# Minibinder design against a bacterial DUF6036 domain-containing protein

Target sequence: MRRDQLEHLIRASGAILGEDAVIVIGSQAILASRIDGLPEIVTRSIEADILPLDDPGETKATLVEGSIGEGSLFQESFGVYAQGVGQGTARLPDGWRERLVPLVTDNTRGVTGLCLEPHDLCVAKLLAGRPKDIAYVRALLEAGIVHGGLVQARLRDTAATPEERQRATARGGLRDR

Starting binder: SKGIKYFIFMNQIIKQGLASKLVDLLENPDPDLEEFIEEIAEDKGFTIEEVRKLVDIFKIVFP

In silico complex, binder last:
Amino acid sequence: MRRDQLEHLIRASGAILGEDAVIVIGSQAILASRIDGLPEIVTRSIEADILPLDDPGETKATLVEGSIGEGSLFQESFGVYAQGVGQGTARLPDGWRERLVPLVTDNTRGVTGLCLEPHDLCVAKLLAGRPKDIAYVRALLEAGIVHGGLVQARLRDTAATPEERQRATARGGLRDR
Amino acid sequence: SKGIKYFIFMNQIIKQGLASKLVDLLENPDPDLEEFIEEIAEDKGFTIEEVRKLVDIFKIVFP
């Protein structure tokens, strides 16, 4: 999606929940960190994954999805949608919350999109290991947008078995240190 | 609860085919918008103040 479309989803999510911030995870979180020079494969999605603050029961995630999710009038009108997600949706490196990249503009109308940092995003995708996730990570590595050494360092700071970390490293073609 | 009321409001507006009318009224918000708010409040079990807040949210979501 375009960055203005992500800003719209952030604004809408915040307005619906009556909250000044939402967390953005998944592929389109990259749009807070980079406007241009992104490979087409990393901007291809029309879905933004929205993780509401303080949502252990996923009630807020369900309201976001019900209001502006897949199949909604919002998607019909604007061609993009939000997926409401919970904290268990992705495995993330220690300290990921402190590394969130704020996206707040005049277009977000006082709502902050707290977007996942690109290296933490790559770790989550390598652990998930779907073919599209691997292609996404490899495209960012080839473009020089993320650094394999840092992805591997963040992977070591993530709750996973040695076998899972080794598999994720192989998936990304990451250099061992 | 704010999100729950917005969700219910939107489902009712869509079910009655009123979403396009609300968009048009927000572009020209004279007495017809106020009448719309009063009709929704009466018919759907919201207060007038609640409908005004829900319309404000709608305007942010569907600019």

All structures are predicted, and every binding outcome is computed from them rather than measured.

## Round 1: A19I/I57F

Per the model, the binder edits A19I/I57F probably impair recognition of the target severely. In the starting design, our first baseline, A19 in helix 2 grazes target L73, and I57 in helix 4 rests against target A15 and I16. The variant has no reliable docking arrangement. Both side chains grow, so crowding is plausible, but neither edit is isolated.

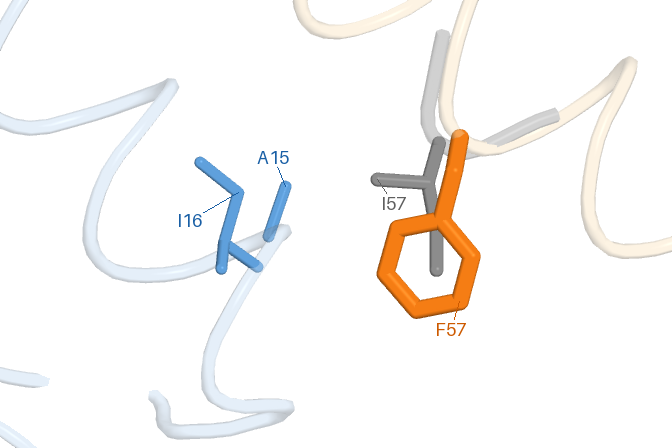
I57F near target A15 and I16, with the variant overlaid on the earlier pose, the old side chain gray, the new one orange and target residues blue. Here and below, any dashes link polar atoms that lie close in one sampled model; a bond that most other predictions lack is treated as absent in the text.

## Round 2: I60W/F62Y

I60W/F62Y is a large predicted loss for binding. In helix 4, I60 lies against target R11 and A15 and hydrogen-bonds to R11 through its own backbone. F62 sits among target L73, F74, S77 and F78, a mostly nonpolar patch suited to an aromatic ring. The variant cannot be placed with confidence, leaving the cause open.

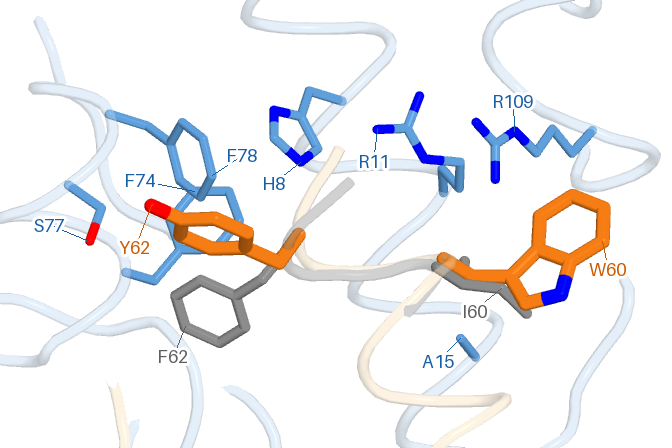
I60W/F62Y with target R11, A15, F74 and F78.

## Round 3: I14L/F62W

When I14L/F62W is modeled, the complex is destabilized. Binder I14, in helix 1, shares target L73 with binder F62. Both replacements are hydrophobic, yet no dependable binding mode emerges. Shape may matter here, since leucine branches differently and tryptophan is bulkier.

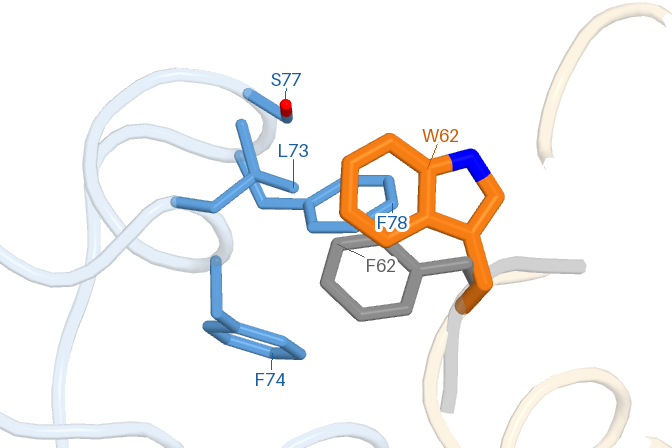
F62W with target L73, F74, S77 and F78.

## Round 4: F7H/F62Y

The F7H/F62Y variant, modeled with the target, seems about the same as a binder. In helix 1, F7 touches target L63 and G66, while the smaller, more polar H7 keeps only G66. Y62 retains the phenylalanine's contacts and adds a hydrogen bond to the backbone of target F74. The two changes may offset each other, and the baseline stays.

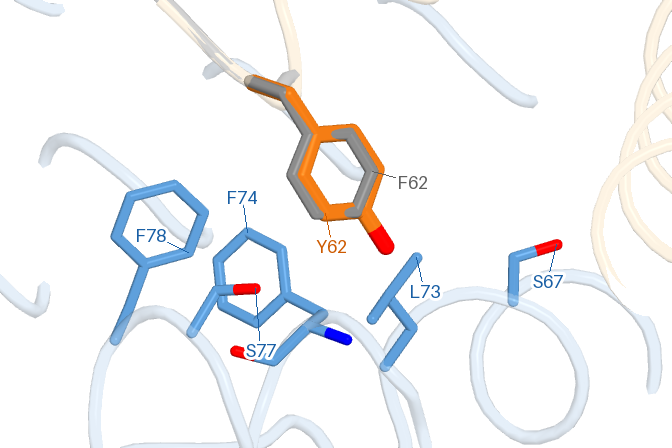
F62Y with target L73, F74, S77 and F78.

## Round 5: G3A/I4L

Against the baseline, G3A/I4L is predicted to make a better binder. In helix 1, G3 offers only a backbone-to-backbone hydrogen bond with target I16. A3 keeps it and sets a methyl group against target I16, L17 and L63, while L4 touches target L63 as I4 did. The added nonpolar contact is a plausible cause, though both replacements also favor helix formation. Both edits enter the baseline.

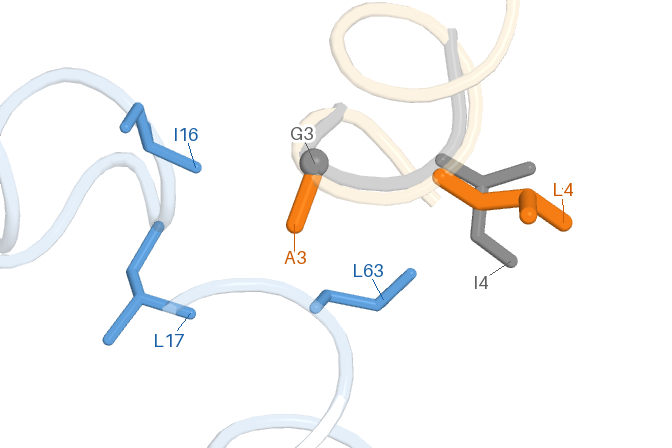
G3A/I4L with target I16, L17 and L63.

## Round 6: M10Q

According to the model, M10Q probably weakens recognition sharply. Binder M10, in helix 1, only brushes target L73, yet the glutamine variant has no trustworthy placement. So light a contact does not explain the result. Methionine may support the binder's own packing in a way that a polar amide cannot.

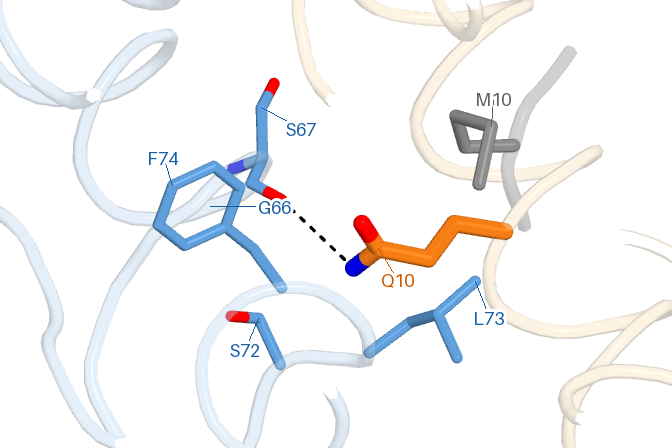
M10Q with target G66, S67, L73 and F74.

## Round 7: S1I/K2S/F7S

S1I/K2S/F7S is a large loss for predicted binding. At the binder's N terminus, S1 skims target L63 and K2 leans on target G18, but neither replacement holds a contact. S7 only grazes target L63 and S67, where the ring covered L63 and G66. Binder A3 also loses its hydrogen bond, L4 leaves target L63, and binder P63 leaves target H8. The start of helix 1 appears to loosen.

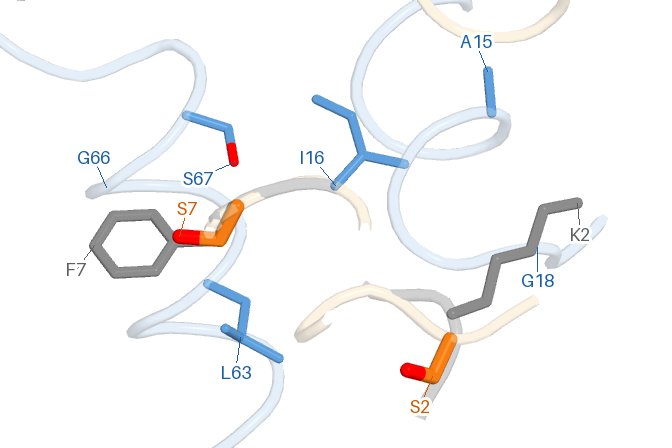
F7S and K2S with target I16, G18, L63 and G66.

## Round 8: Y6M/F62Q

When Y6M/F62Q is modeled, the complex is strongly destabilized. Binder Y6, in helix 1, lies across target I16 and S67, and F62 occupies the patch around target F74. With both rings gone, the docking is uncertain. Glutamine seems a poor match for that nonpolar patch, although Y6M may contribute too.

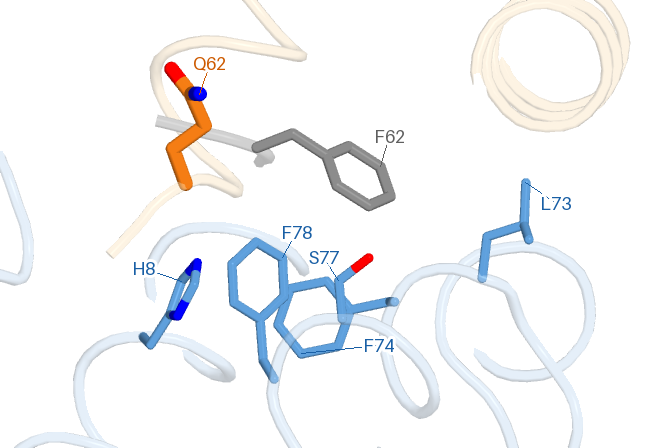
F62Q with target L73, F74, S77 and F78.

## Round 9: A3V/I14F/F62L

Modeled in complex, A3V/I14F/F62L appears to be a much weaker binder. It adds bulk where A3 meets target I16, L17 and L63 and where I14 meets target L73, and it removes the ring beside target F74 and F78. No credible pose results. All the replacements are nonpolar, so hydrophobicity alone seems insufficient.

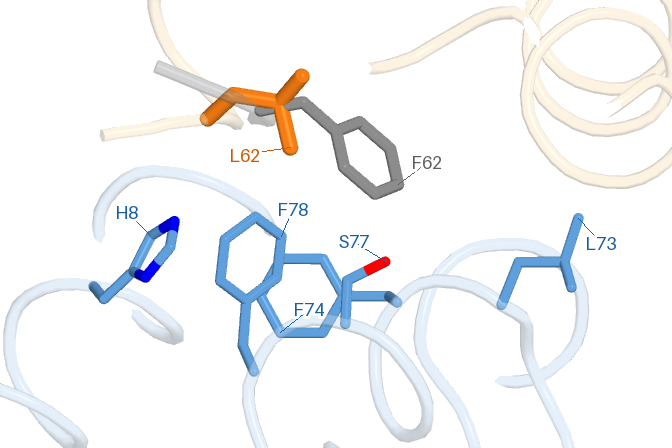
F62L with target L73, F74, S77 and F78.

## Round 10: F7L/I60S/F62Y

Relative to the baseline, F7L/I60S/F62Y is predicted to leave a far poorer binder. Leucine replaces the ring over target L63 and G66, and serine shortens the side chain against target R11 and A15. The model cannot settle on a complex. F62Y was accommodated in round 4, so suspicion falls on the other edits or the combination.

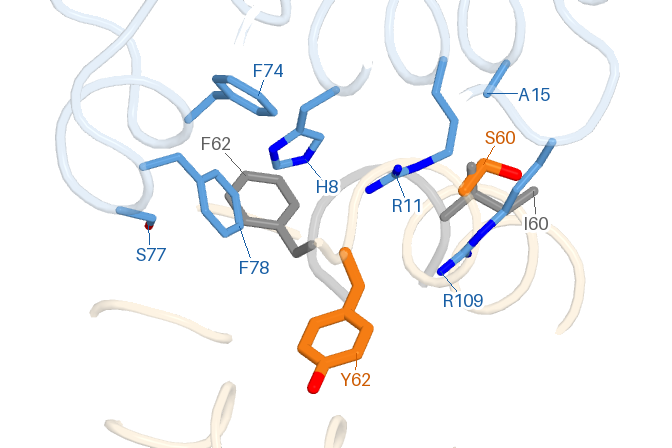
F62Y and I60S with target R11, A15, F74 and F78.

## Round 11: I14V/A19V/V61S

Per the model, I14V/A19V/V61S probably does severe harm to recognition. In helix 4, V61 nestles among target A12, I16 and F74, with its backbone hydrogen-bonded to target H8. Serine would put a hydroxyl in this nonpolar spot, while the other edits reshape the binder beside target L73. The variant docks unreliably, and the causes cannot be separated.

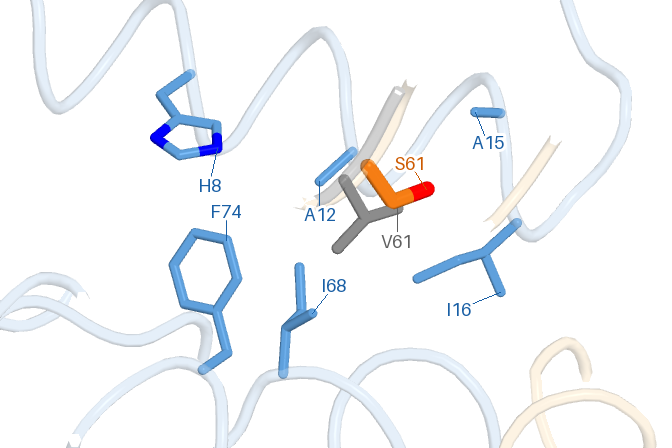
V61S near target H8, A12, I16 and F74, overlaid on the earlier pose.

## Round 12: F62V

F62V is a major predicted loss for binding. This edit alone leaves no convincing bound arrangement. Valine is probably too short to span the patch around target L73, F74 and F78 as phenylalanine does, and its branching may also suit the helix less well.

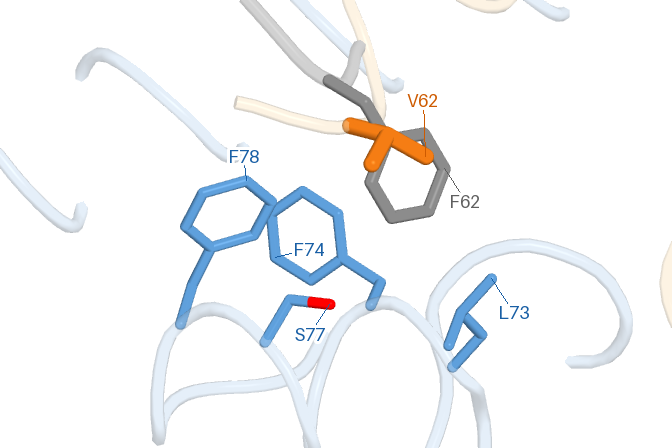
F62V near target L73, F74, S77 and F78, overlaid on the earlier pose.

## Round 13: K2Q

When K2Q is modeled, the complex is greatly stabilized. Binder K2 simply rests against target G18, whereas Q2 hydrogen-bonds to the backbone of target A15 and I16. These residues lie near the end of a target helix, where carbonyls often lack partners, so the glutamine amide plausibly caps it. K2Q joins the baseline.

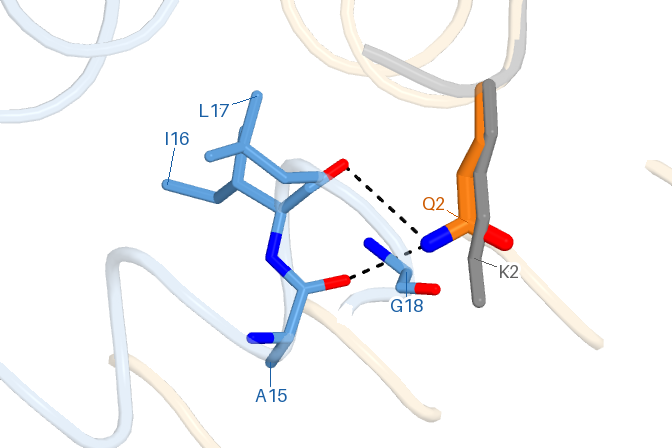
K2Q with target A15, I16, L17 and G18.

## Round 14: I60D

The modeled I60D variant looks like a much weaker binder. D60 keeps the backbone hydrogen bond to target R11 and the contact with A15, but trades packing against R11 for a salt bridge with target R109. The backbone of binder K59 also bonds to R109. In this baseline, the new polar contacts apparently fail to repay the lost nonpolar surface and the cost of desolvating a charge.

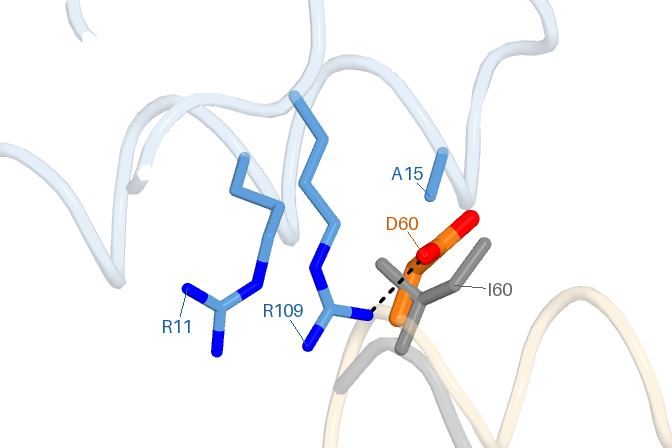
I60D with target R11, A15 and R109.

## Round 15: F7Y/I60D

Against the baseline, F7Y/I60D is predicted to give a far poorer binder. Y7 covers target L63 and G66 just as F7 does. D60 again pairs with target R109 and gives up packing against R11. I60D alone did comparable harm, so it is the likelier cause.

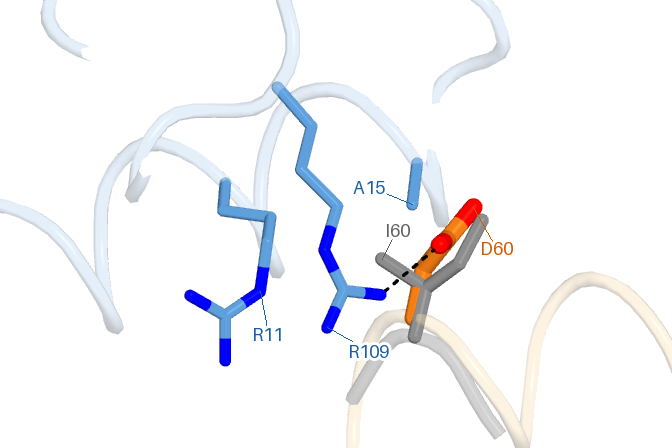
I60D with target R11, A15 and R109.

## Round 16: D56E/I60D

The model suggests that D56E/I60D badly impairs recognition. Binder position 56, in helix 4, makes no lasting target contact with either acid. D60 and the K59 backbone engage target R109 as in round 14, and the longer glutamate brings no evident rescue.

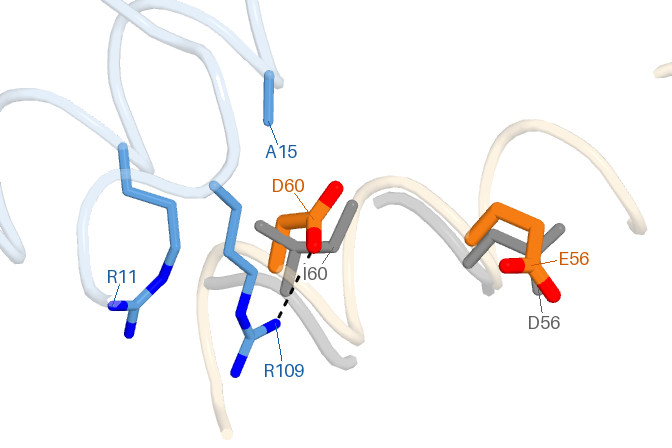
D56E/I60D with target R11, A15 and R109.

## Round 17: F7Y/F62Y/P63V

F7Y/F62Y/P63V is a predicted gain for binding. Y7 preserves the contacts with target L63 and G66. Y62 stays against target L73, F74 and F78 and adds a hydrogen bond to the F74 backbone. The binder's terminal P63, by now only brushing target H8, R11 and F78, becomes a valine with no stable contact, and A3 loses its backbone bond to target I16. The Y62 bond may help, but no edit is isolated. All three enter the baseline.

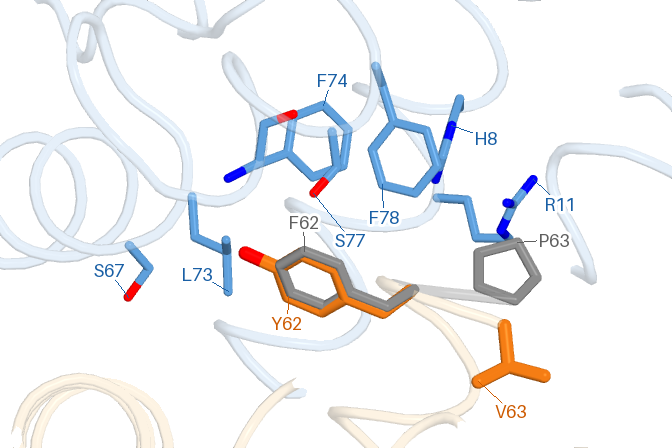
F62Y and P63V with target H8, L73, F74 and F78.

## Round 18: Q2V/Y6R/I57T

When Q2V/Y6R/I57T is modeled, the complex is heavily destabilized. V2 cannot make glutamine's hydrogen bonds to target A15 and I16. R6 keeps target I16 but loses S67, and T57 keeps target A15 but loses I16. Binder A3 leaves target I16 and L63, and L4 leaves L63 too. New contacts from binder Y7 to target S67 and binder M10 to target I16 suggest that helix 1 shifts, without making up the loss.

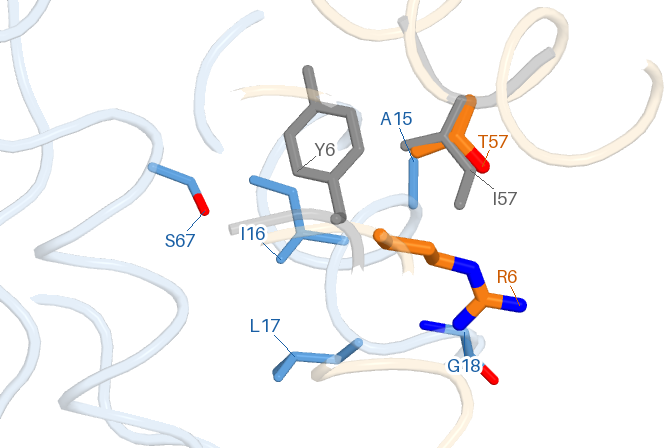
Y6R and I57T with target A15, I16 and S67.

## Round 19: I60D

Modeled on the current baseline, I60D seems roughly unchanged as a binder. D60 again exchanges packing against target R11 for the R109 salt bridge, and now the backbones of both binder K59 and V63 bond to R109. The V63 bond, which needs a donor or geometry that the earlier proline may not have offered, could offset the cost seen before. The baseline keeps I60.

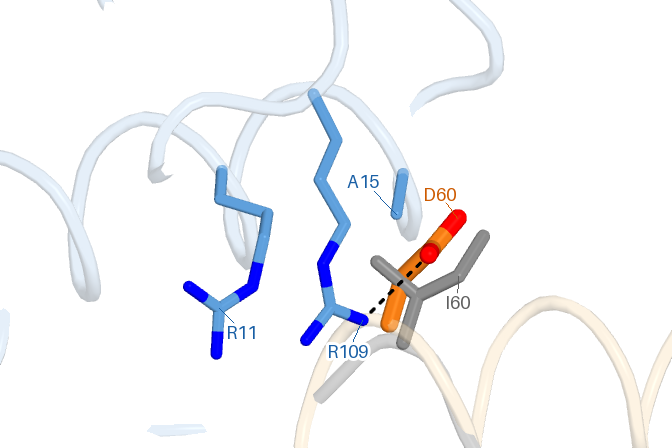
I60D with target R11, A15 and R109.

## What this target wants from a binder

The best design comes from round 17. It carries K2Q/G3A/I4L/F7Y/F62Y/P63V, has a confidently modeled interface, and is predicted to bind far better than the start.

Final binder: SQALKYYIFMNQIIKQGLASKLVDLLENPDPDLEEFIEEIAEDKGFTIEEVRKLVDIFKIVYV

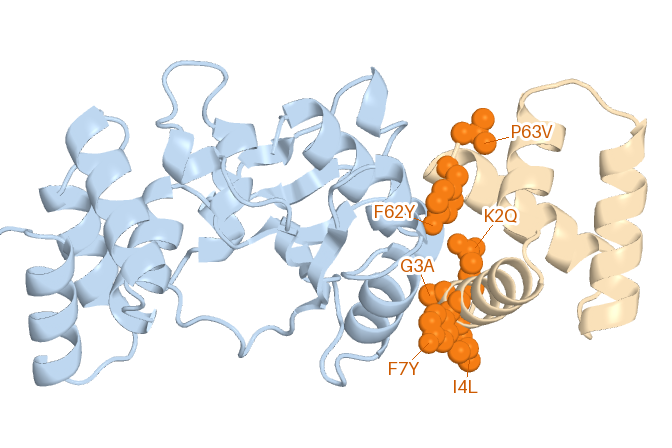
The whole final complex, with the target pale blue, the binder pale orange and side chains that differ from the start as orange spheres.

The predictions favor a largely nonpolar interface carried by binder helices 1 and 4, with hydrogen bonds to the target's backbone. In helix 1, glutamine at position 2, bonding to target A15 and I16, gives the clearest single gain. Small A3 and aliphatic L4 meet target L63, aromatic rings at 6 and 7 cover target I16, S67, L63 and G66, and I14 reaches target L73. Methionine is preferred to glutamine at 10 despite its light contact.

In helix 4, the models favor branched nonpolar residues at 57, 60 and 61, facing target R11, A12, A15, I16 and F74. Position 62 suits phenylalanine or tyrosine against target L73, F74 and F78, with tyrosine adding a hydrogen bond.

The predictions argue against valine at 62. They also disfavor leucine, glutamine or tryptophan there, and serine at 7, 60 or 61, though those were tried only alongside other edits. Aspartate at 60 forms a salt bridge with target R109, but at best it only matches the predicted binding of isoleucine.